# An antibody interface on a HicA family toxin

The surface that the binder covers on this addiction module toxin of the HicA family comprises one face of a helix, neighbouring strands with aromatic and lysine side chains, and a loop bearing an aspartate. The binder is an antibody Fv, numbered sequentially along each chain.

Target sequence: MPKPIKLQIVIRVLQEKGFFFVSQKGSHAKFKKDGKPTRVVIVKMSKKEIPFGTFRSILFLSGLKEGDFIGKK

Starting design: VH: QVQLQESGPGLVKPSETLSLTCTVSGGSMGFVYWSWVRQPPGKGLEWIGYIFFGGYTRYNPSLKSRLTISVDMSKSQFSLTLSSATAADTAVYYCARDSILKERPVIAYWGQGTLVTVSS VL: DIVMTQSPLSLPVTPGEPASISCRSSQSLQDSEGENELAWYLQKPGQSPQLLIYLGSNRASGVPDRFSGSGSGTDFTLKISRVEAEDVGVYYCMQSRRLPFTFGQGTRLEIK

Co-folded model of the target and the binder:
């Protein structure tokens, strides 16, 4: 099974790629990036690690690739 | 109501590190952007950088090599250090907080400012 | 860097008369949803800046109706319909479209 990824890495890379925090509802934070299309990603902030299935959803919604996260801090 | 207050030495010698702290009261630090902005006496405003929850920072490239912004959530404080100070760093330093308005961060709350003079 | 250019830099005004301040950016401040990432601040004498207008045309909470912002893309205007003595200070536009965020040079509004 693929390893989970740290929340801190996901938030950092999203922001490096132009996403900004724009709202929170409960433990879920919304990040938004202007563009064509405008991208919206929801991140659950309650745990230090993000399961692989959730991470795949983040990749799909953000338009980022797994390689954008590999080898990061 | 959220309030911000800058603190730190008012006088810094050339080549030494300028260090300031912003104390936040009247609310939690939460998931918002915390900024530093400076204003040389009699001149305009210059954006220094910001910090976000989790420690993510962005810096003005003109200062990036000397600049660190950090946060201490347990003390409700965020801080600025600027190494190798010169007279050009003499300014009033403001800390500030964003509001999210129409899903965009906008600097909305400002501290009172503190003058830092860099002089031998 | 996006350069923000204000005009005039000095604006003497007779009380009760209108005032107009121009801000031009070197690149468009409009995002893909049509919002202009431009704010106006007033710095009254001896005070820190305070937010007047956000996203080009929206008044911040508590800002009187006599202040209005307009414009789009690269050309923006702040208008004061009837200047009052308490409006004295330096007005700054600021862009937040691209890092680093940048301010205009400031417009000093004074009573004649």
């Amino acid at each position: 099974m693929p390893k989970p990824i740290k929340l801190q890495i996901v938030i950092r890379v999203l922001q490096e790629k132009g996403f900004f925090f724009v709202s929170q509802k409960g433990s879920h934070a919304k990040f938004k990036k202007d563009g064509k299309p405008t991208r919206v990603v929801i991140v659950k902030m309650s745990k230090k690690e993000i399961p692989f299935g959730t991470f795949r959803s983040i990749l799909f919604l953000s338009g980022l690739k797994e390689g954008d996260f590999i080898g990061k801090k | 109501q959220v309030q911000l207050q800058e603190s730190g030495p008012g006088l810094v010698k050339p080549s030494e590190t300028l260090s300031l702290t912003c104390t936040v009261s009247g609310g939690s630090m939460g998931f918002v952007y915390w900024s530093w902005v400076r204003q040389p006496p009699g001149k305009g405003l210059e954006w220094i950088g910001y910090i976000f929850f989790g420690g993510y920072t962005r810096y003005n490239p003109s200062l990036k090599s000397r600049l660190t912004i950090s946060v201490d959530m347990s003390k409700s404080q965020f801080s600025l250090t600027l190494s190798s100070a010169t007279a050009a760093d003499t300014a009033v330093y403001y800390c500030a907080r964003d509001s999210i308005l129409k899903e965009r961060p906008v600097i909305a709350y400002w501290g009172q400012g503190t003058l830092v003079t860099v002089s031998s | 860097d996006i350069v923000m250019t204000q005009s005039p830099l000095s604006l003497p005004v007779t009380p009760g008369e209108p005032a107009s301040i121009s801000c031009r950016s070197s690149q468009s401040l409009q995002d893909s949803e049509g919002e202009n990432e431009l704010a106006w601040y007033l710095q009254k004498p001896g005070q820190s800046p305070q937010l007047l207008i956000y996203l080009g045309s929206n008044r911040a909470s508590g800002v009187p109706d006599r202040f209005s912002g307009s414009g789009s893309g690269t050309d923006f205007t702040l208008k004061i319909s009837r200047v009052e003595a308490e409006d004295v200070g330096v007005y700054y536009c600021m862009q937040s479209r691209r890092l680093p965020f940048t301010f205009g040079q400031g417009t000093r509004l004074e009573i004649k």

All structures and outcomes here come from computation, and remain plausible predictions untested by experiment.

In the starting design, heavy-chain Phe31, Tyr33 and Phe52 gather around target Phe21, while heavy-chain Tyr56 lies against the helix. Heavy-chain Glu103 and light-chain Glu33 pair with the strand lysines, and the light chain also meets the loop.

## The strand lysines and the aspartate loop

The first mutant, heavy-chain F53V with light-chain E33H, is predicted to impair binding severely. Heavy-chain Phe53 originally rests on target Met45, and light-chain Glu33 forms a salt bridge with target Lys32. The mutant cannot be placed reliably on the target, so lost packing and lost charge pairing are only inferred causes.

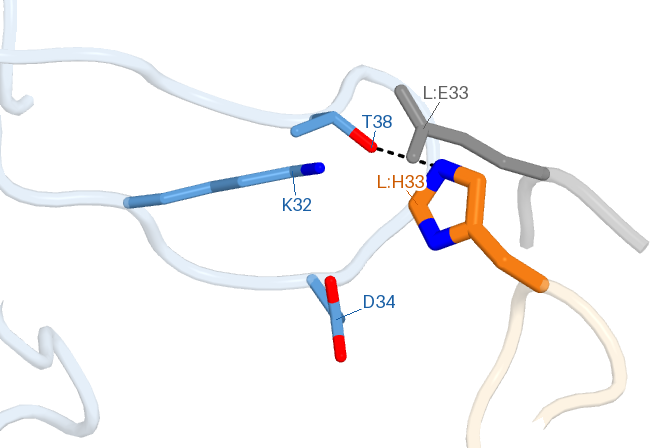
Light-chain E33H near target Lys32, Asp34 and Thr38, with the old side chain gray, the new one orange and target residues blue. Each close-up shows one of several predicted models, with close polar atoms joined by dashes; the text goes by what most predictions agree on, which may be fewer bonds.

Combining heavy-chain E103R and P105V with light-chain S32N is predicted to be very damaging. Before replacement, these residues respectively pair with target Lys30 and Lys32, touch target Phe20, and hydrogen-bond to the loop. No dependable complex emerges, but an arginine facing the lysines would plausibly turn attraction into repulsion.

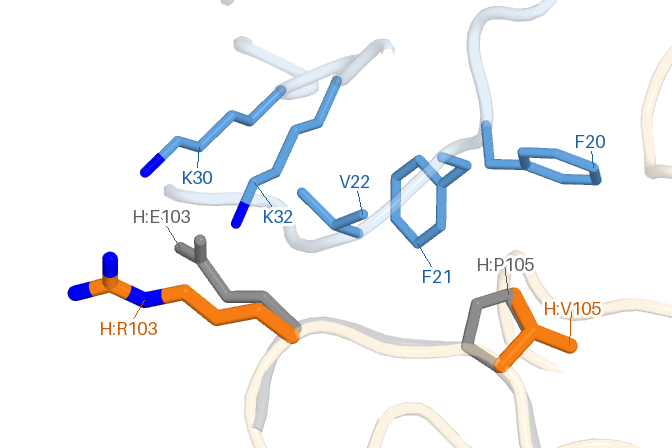
Heavy-chain E103R and P105V, overlaid on the earlier pose, near target Phe20, Val22, Lys30 and Lys32.

Heavy-chain G55V with light-chain D31T is predicted to improve binding, and both are carried forward. The valine reaches target Gln8, where glycine has no stable contact. The threonine removes a negative charge beside target Asp34, which gains a salt bridge with heavy-chain Arg104, although light-chain Ser32 loses hydrogen bonds to target Asp34 and Thr38. Added packing, relieved repulsion or both may be responsible.

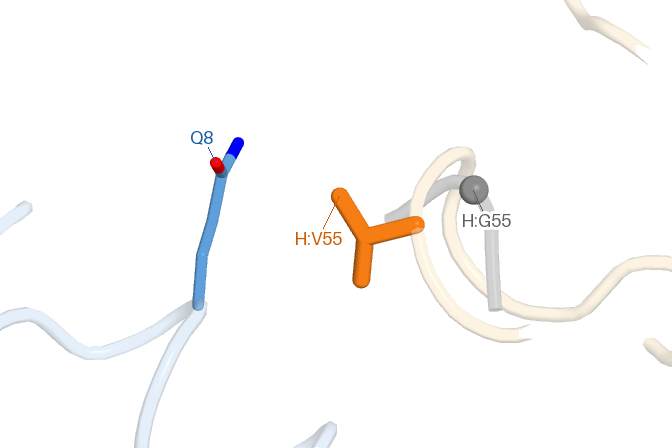
Heavy-chain G55V beside target Gln8.

## The aromatic patch and its surroundings

Relative to the best design so far, heavy-chain F31Q with light-chain E33G is predicted to weaken binding. Glutamine keeps the phenylalanine's contacts with target Phe21 and Gln24 but not Met45. Glycine gives up the salt bridge to target Lys32 and the hydrogen bond to target Thr38, and light-chain Arg97 parts from target Asp34. Either replacement could account for the decline.

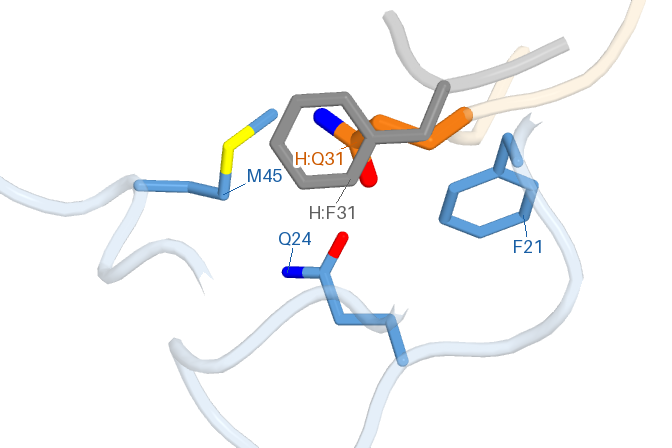
Heavy-chain F31Q with target Phe21, Gln24 and Met45.

The heavy-chain F31T and F52G mutant is less likely to bind, by the model. Threonine only grazes target Gln24, and glycine abandons the ring's contacts with target Ile11, Gln15, Phe21 and Phe31. The binder shifts and heavy-chain Tyr33 loses its hydrogen bonds, suggesting that the phenylalanines help to hold their neighbours in register.

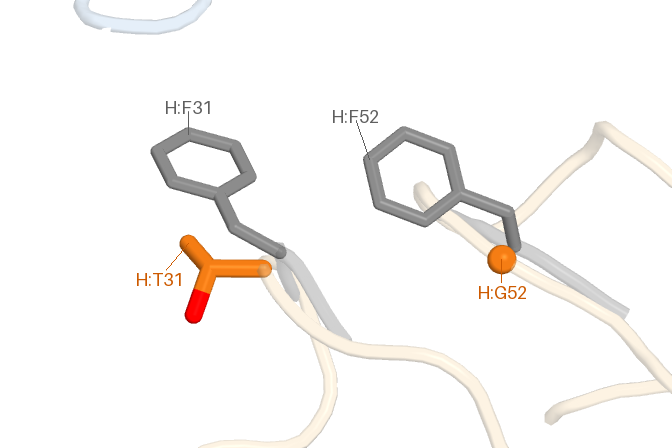
Heavy-chain F52G and F31T, with the old binder overlaid on the new pose.

Heavy-chain Y56R and I100V with light-chain S32K are predicted to weaken binding greatly. In the best design so far, the tyrosine lies on target Gln15 and Glu16, the isoleucine on target Phe21 and Val22, and the serine on target Gly35. The replacements may disturb several regions at once, but the mutant's position is too uncertain to tell.

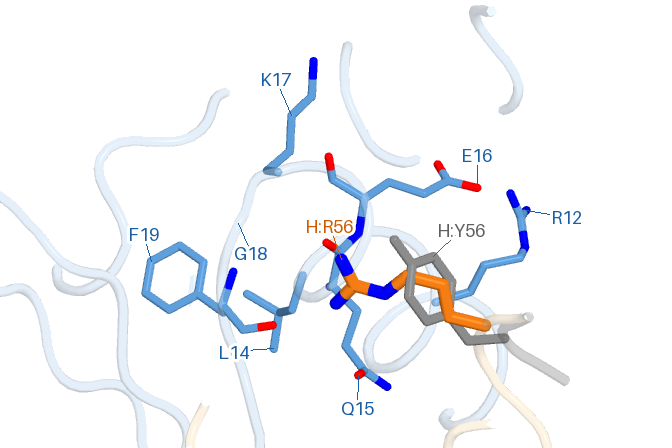
Heavy-chain Y56R, overlaid on the earlier pose, near target Arg12, Gln15 and Glu16.

Heavy-chain D98I with light-chain R98H and F101W is predicted to be advantageous, and this mutant becomes the best design so far. None of these positions touches the target consistently, before or after, and light-chain Glu33 loses its hydrogen bond to target Thr38. The contacts do not explain the gain, though an effect on the antibody's own loops is possible.

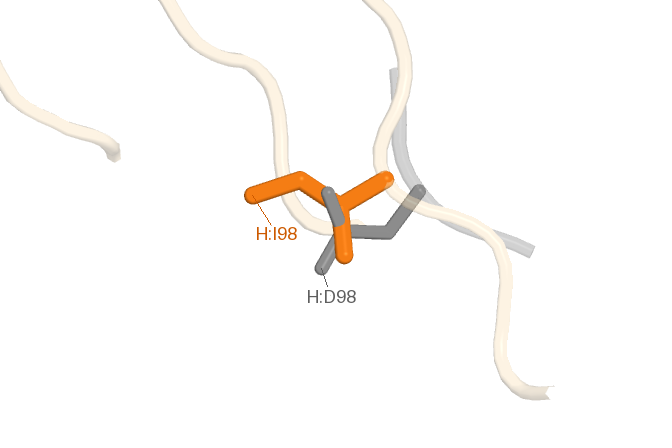
Heavy-chain D98I, with no target residue near enough to draw.

The heavy-chain replacements F31V, Y33W and Y56R are together predicted to be highly damaging. Valine leaves target Phe21 and Met45, while tryptophan keeps target Phe20 but lacks the tyrosine's hydrogen bonds to target Gln15 and the Phe21 backbone. Arginine reaches the target Glu16 backbone and Gly18. The binder shifts, drawing heavy-chain Phe52 off target Ile11, Phe21 and Phe31, a loss that the new contacts apparently cannot offset.

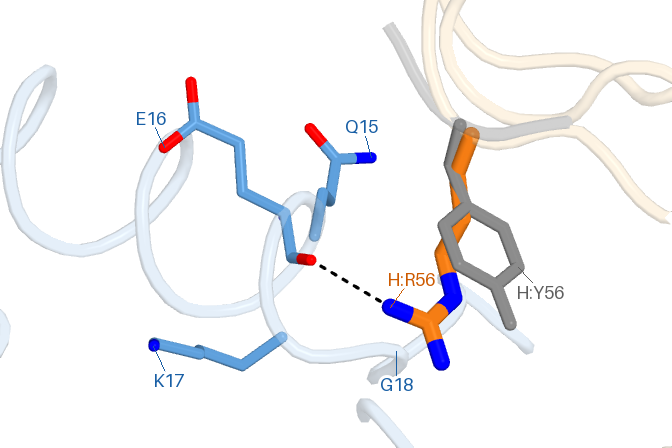
Heavy-chain Y56R near target Gln15, Glu16 and Gly18, with the old binder overlaid on the new pose.

Heavy-chain F52M with Y56Q is predicted to impair binding sharply. Both new side chains retain only target Gln15: methionine loses target Ile11, Phe21 and Phe31, and glutamine loses target Arg12 and Glu16. Flexible chains seem to cover this surface less well than broad, rigid rings.

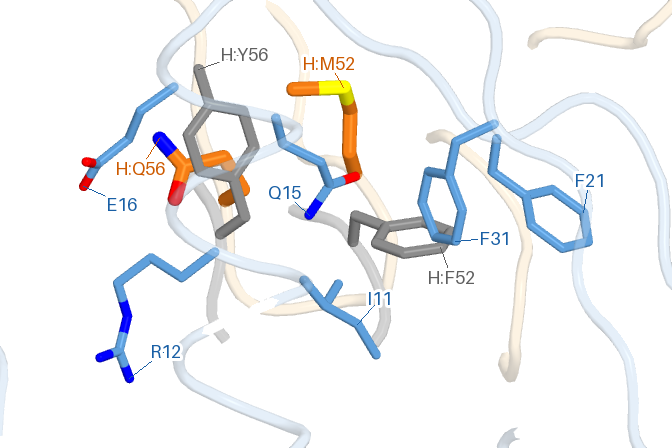
Heavy-chain F52M and Y56Q with target Ile11, Arg12, Gln15, Glu16, Phe21 and Phe31.

With heavy-chain F31I and P105D, the design is far less likely to bind, by the model. The original phenylalanine contacts target Phe21 and Met45, and the proline contacts target Phe20. No trustworthy arrangement is found for the mutant; removing a ring and placing a charge against an aromatic side chain could both be costly.

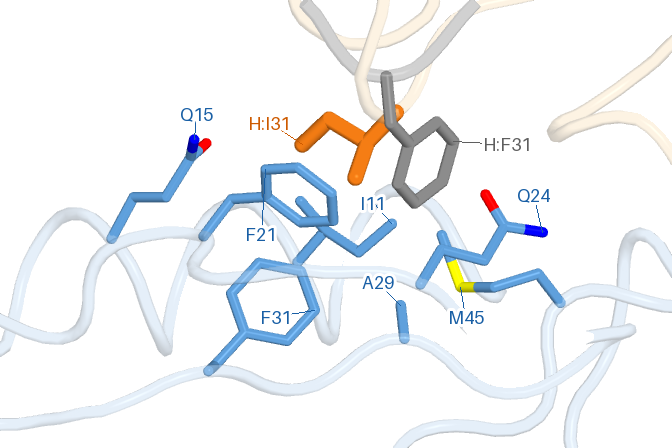
Heavy-chain F31I near target Phe21, Gln24, Ala29 and Met45.

## The charged edge of the strands

Heavy-chain E103L with light-chain S32T and E33S is predicted to impair binding. Threonine preserves the hydrogen bond to the target Gly35 backbone. Leucine touches target Lys32, but neither it nor the new serine can reproduce the glutamates' salt bridges to the lysines, and light-chain Arg97 loses its pairing with target Asp34. Nonpolar contact appears a poor substitute for complementary charge here.

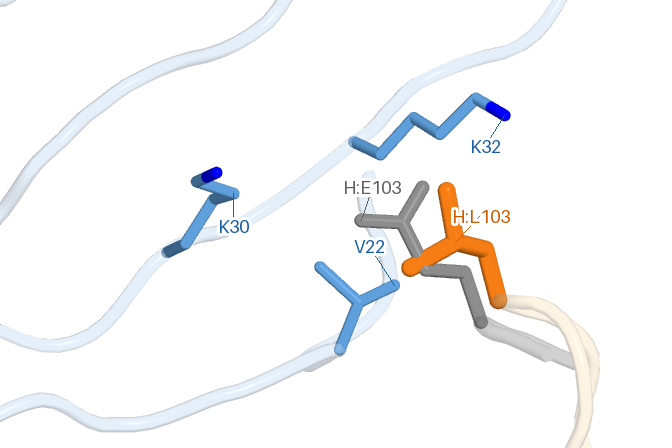
Heavy-chain E103L with target Val22, Lys30 and Lys32.

Weaker binding is predicted for heavy-chain F52L with E103Q. Leucine keeps target Phe21 and Phe31 but no longer reaches target Ile11 or Gln15. Glutamine still rests on target Val22 but, being neutral, forms no salt bridges. Even these conservative replacements shed interactions, although their separate costs are unknown.

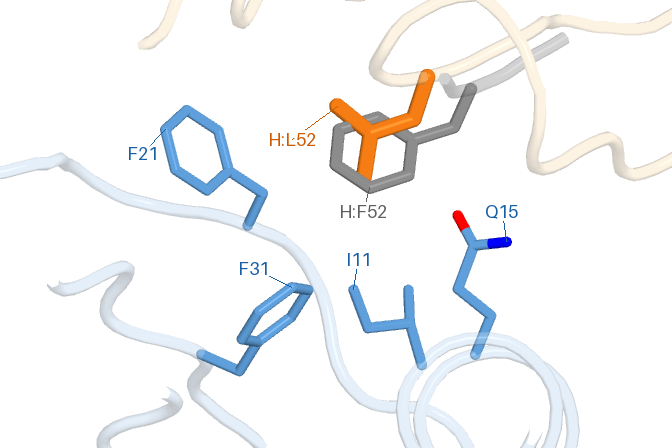
Heavy-chain F52L with target Ile11, Gln15, Phe21 and Phe31.

## The helix face and the rim of the site

Heavy-chain F52Y with Y56K is predicted to be severely damaging. The original rings span the target helix and aromatic patch, whereas the mutant has no reliable placement. A hydroxyl may fit poorly among target Ile11, Phe21 and Phe31, and lysine would bring a positive charge near target Arg12.

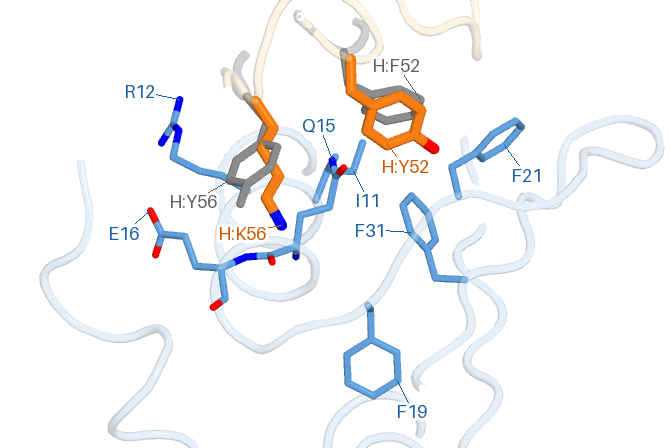
Heavy-chain F52Y and Y56K, overlaid on the earlier pose, near target Ile11, Arg12, Gln15, Phe21 and Phe31.

Heavy-chain V55L with Y56F is predicted to be tolerated, with no clear gain, and is not carried forward. Leucine settles against target Gln8 and Ile11, which valine only brushes. Phenylalanine keeps target Gln15 and Glu16, losing target Arg12 and the hydrogen bond to the Gln15 backbone. The ring probably matters more than its hydroxyl, although the leucine could be masking a loss.

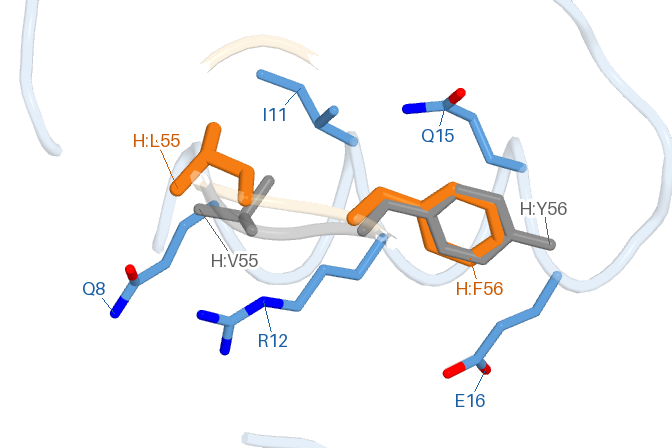
Heavy-chain Y56F and V55L with target Gln8, Ile11, Arg12, Gln15 and Glu16.

Heavy-chain Y56E with R104Y is predicted to weaken binding substantially. Glutamate gains a salt bridge with target Arg12 but loses target Glu16 and the hydrogen bond to the Gln15 backbone. The new tyrosine merely skims target Phe20 and Lys32, forfeiting the arginine's salt bridge with target Asp34. The new charge pair seemingly cannot repay these losses.

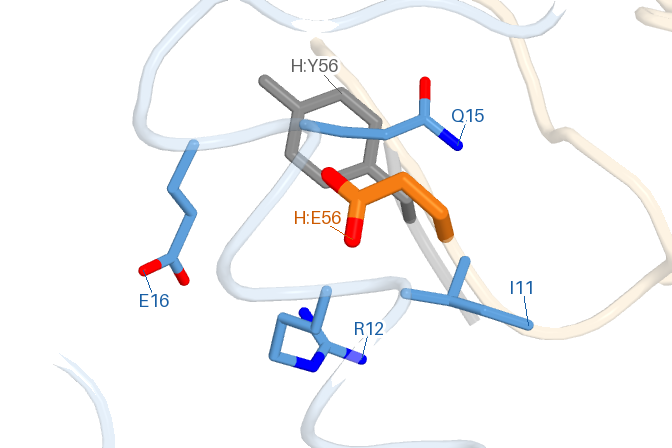
Heavy-chain Y56E with target Ile11, Arg12, Gln15 and Glu16.

A mutant carrying heavy-chain Y33R and V55A with light-chain T31P is much less likely to bind, by the model. Arginine makes only glancing contact with target Gln15, Phe20 and Phe21, in place of the tyrosine's packing and hydrogen bonds. Alanine loses touch with the helix, and heavy-chain Tyr56 slides toward target Gln8 and Ile11. Proline meets target Asp34 more closely than threonine, apparently without compensating.

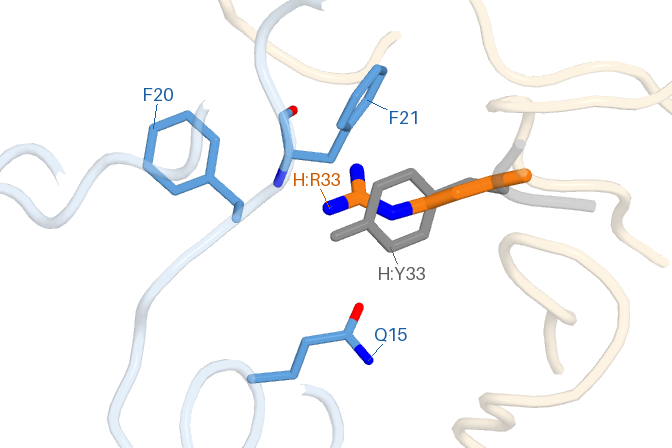
Heavy-chain Y33R with target Gln15, Phe20 and Phe21.

Heavy-chain G30R with light-chain L99T is predicted to strengthen binding, and both are kept. Unlike glycine, the arginine just reaches target Met45, while the light-chain position has no lasting target contact in either form. Packing against target Gln15 passes from heavy-chain Phe52 to Tyr33, and heavy-chain Tyr56 loses its hydrogen bond there. These small changes offer no clear explanation.

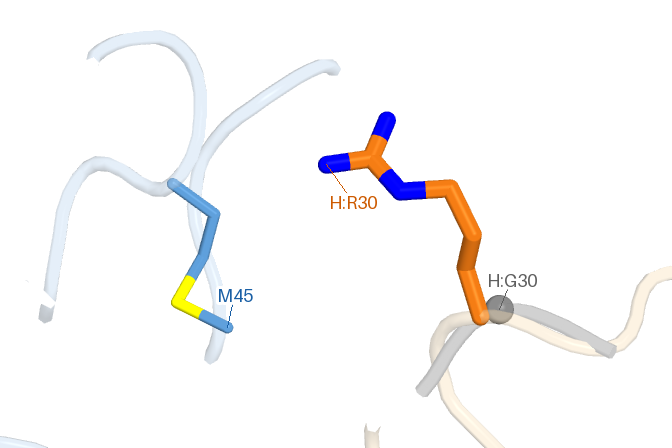
Heavy-chain G30R beside target Met45.

## The interface as a whole

This last mutant is the best overall and is predicted to bind far better than the starting design. It carries heavy-chain G30R, G55V and D98I, and light-chain D31T, R98H, L99T and F101W.

Final design: VH: QVQLQESGPGLVKPSETLSLTCTVSGGSMRFVYWSWVRQPPGKGLEWIGYIFFGVYTRYNPSLKSRLTISVDMSKSQFSLTLSSATAADTAVYYCARISILKERPVIAYWGQGTLVTVSS VL: DIVMTQSPLSLPVTPGEPASISCRSSQSLQTSEGENELAWYLQKPGQSPQLLIYLGSNRASGVPDRFSGSGSGTDFTLKISRVEAEDVGVYYCMQSRHTPWTFGQGTRLEIK

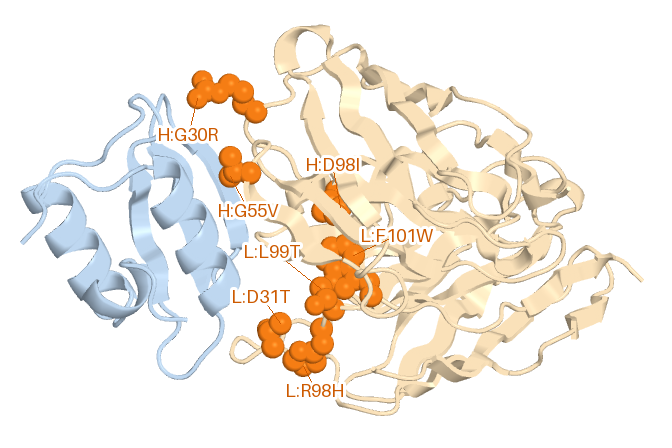
The final complex, with the target pale blue, the binder pale orange and side chains that differ from the start as orange spheres.

The predictions favor an aromatic centre: heavy-chain Phe31 and Phe52 around target Phe21, heavy-chain Tyr33 hydrogen-bonded to target Gln15 and the Phe21 backbone, and heavy-chain Phe53 on target Ile11 and Met45. Along the helix they favor tyrosine or phenylalanine at heavy-chain position 56, with valine or leucine at 55. Heavy-chain Ile100 and Pro105 supply nonpolar cover for the strand.

At the edge, the predictions favor complementary charge, with heavy-chain Glu103 and light-chain Glu33 facing the lysines and light-chain Arg97 facing target Asp34. Beside that loop they favor a neutral residue at light-chain position 31 and a small hydrogen-bonding serine at 32.

Because every mutant combines replacements, these preferences for individual positions are inferences. Taken together, the predictions argue against shrinking or enlarging the central rings, exchanging them for flexible or charged side chains, and neutralizing or reversing the glutamates. They favor leaving that core intact and adjusting positions that make little contact or face a like charge.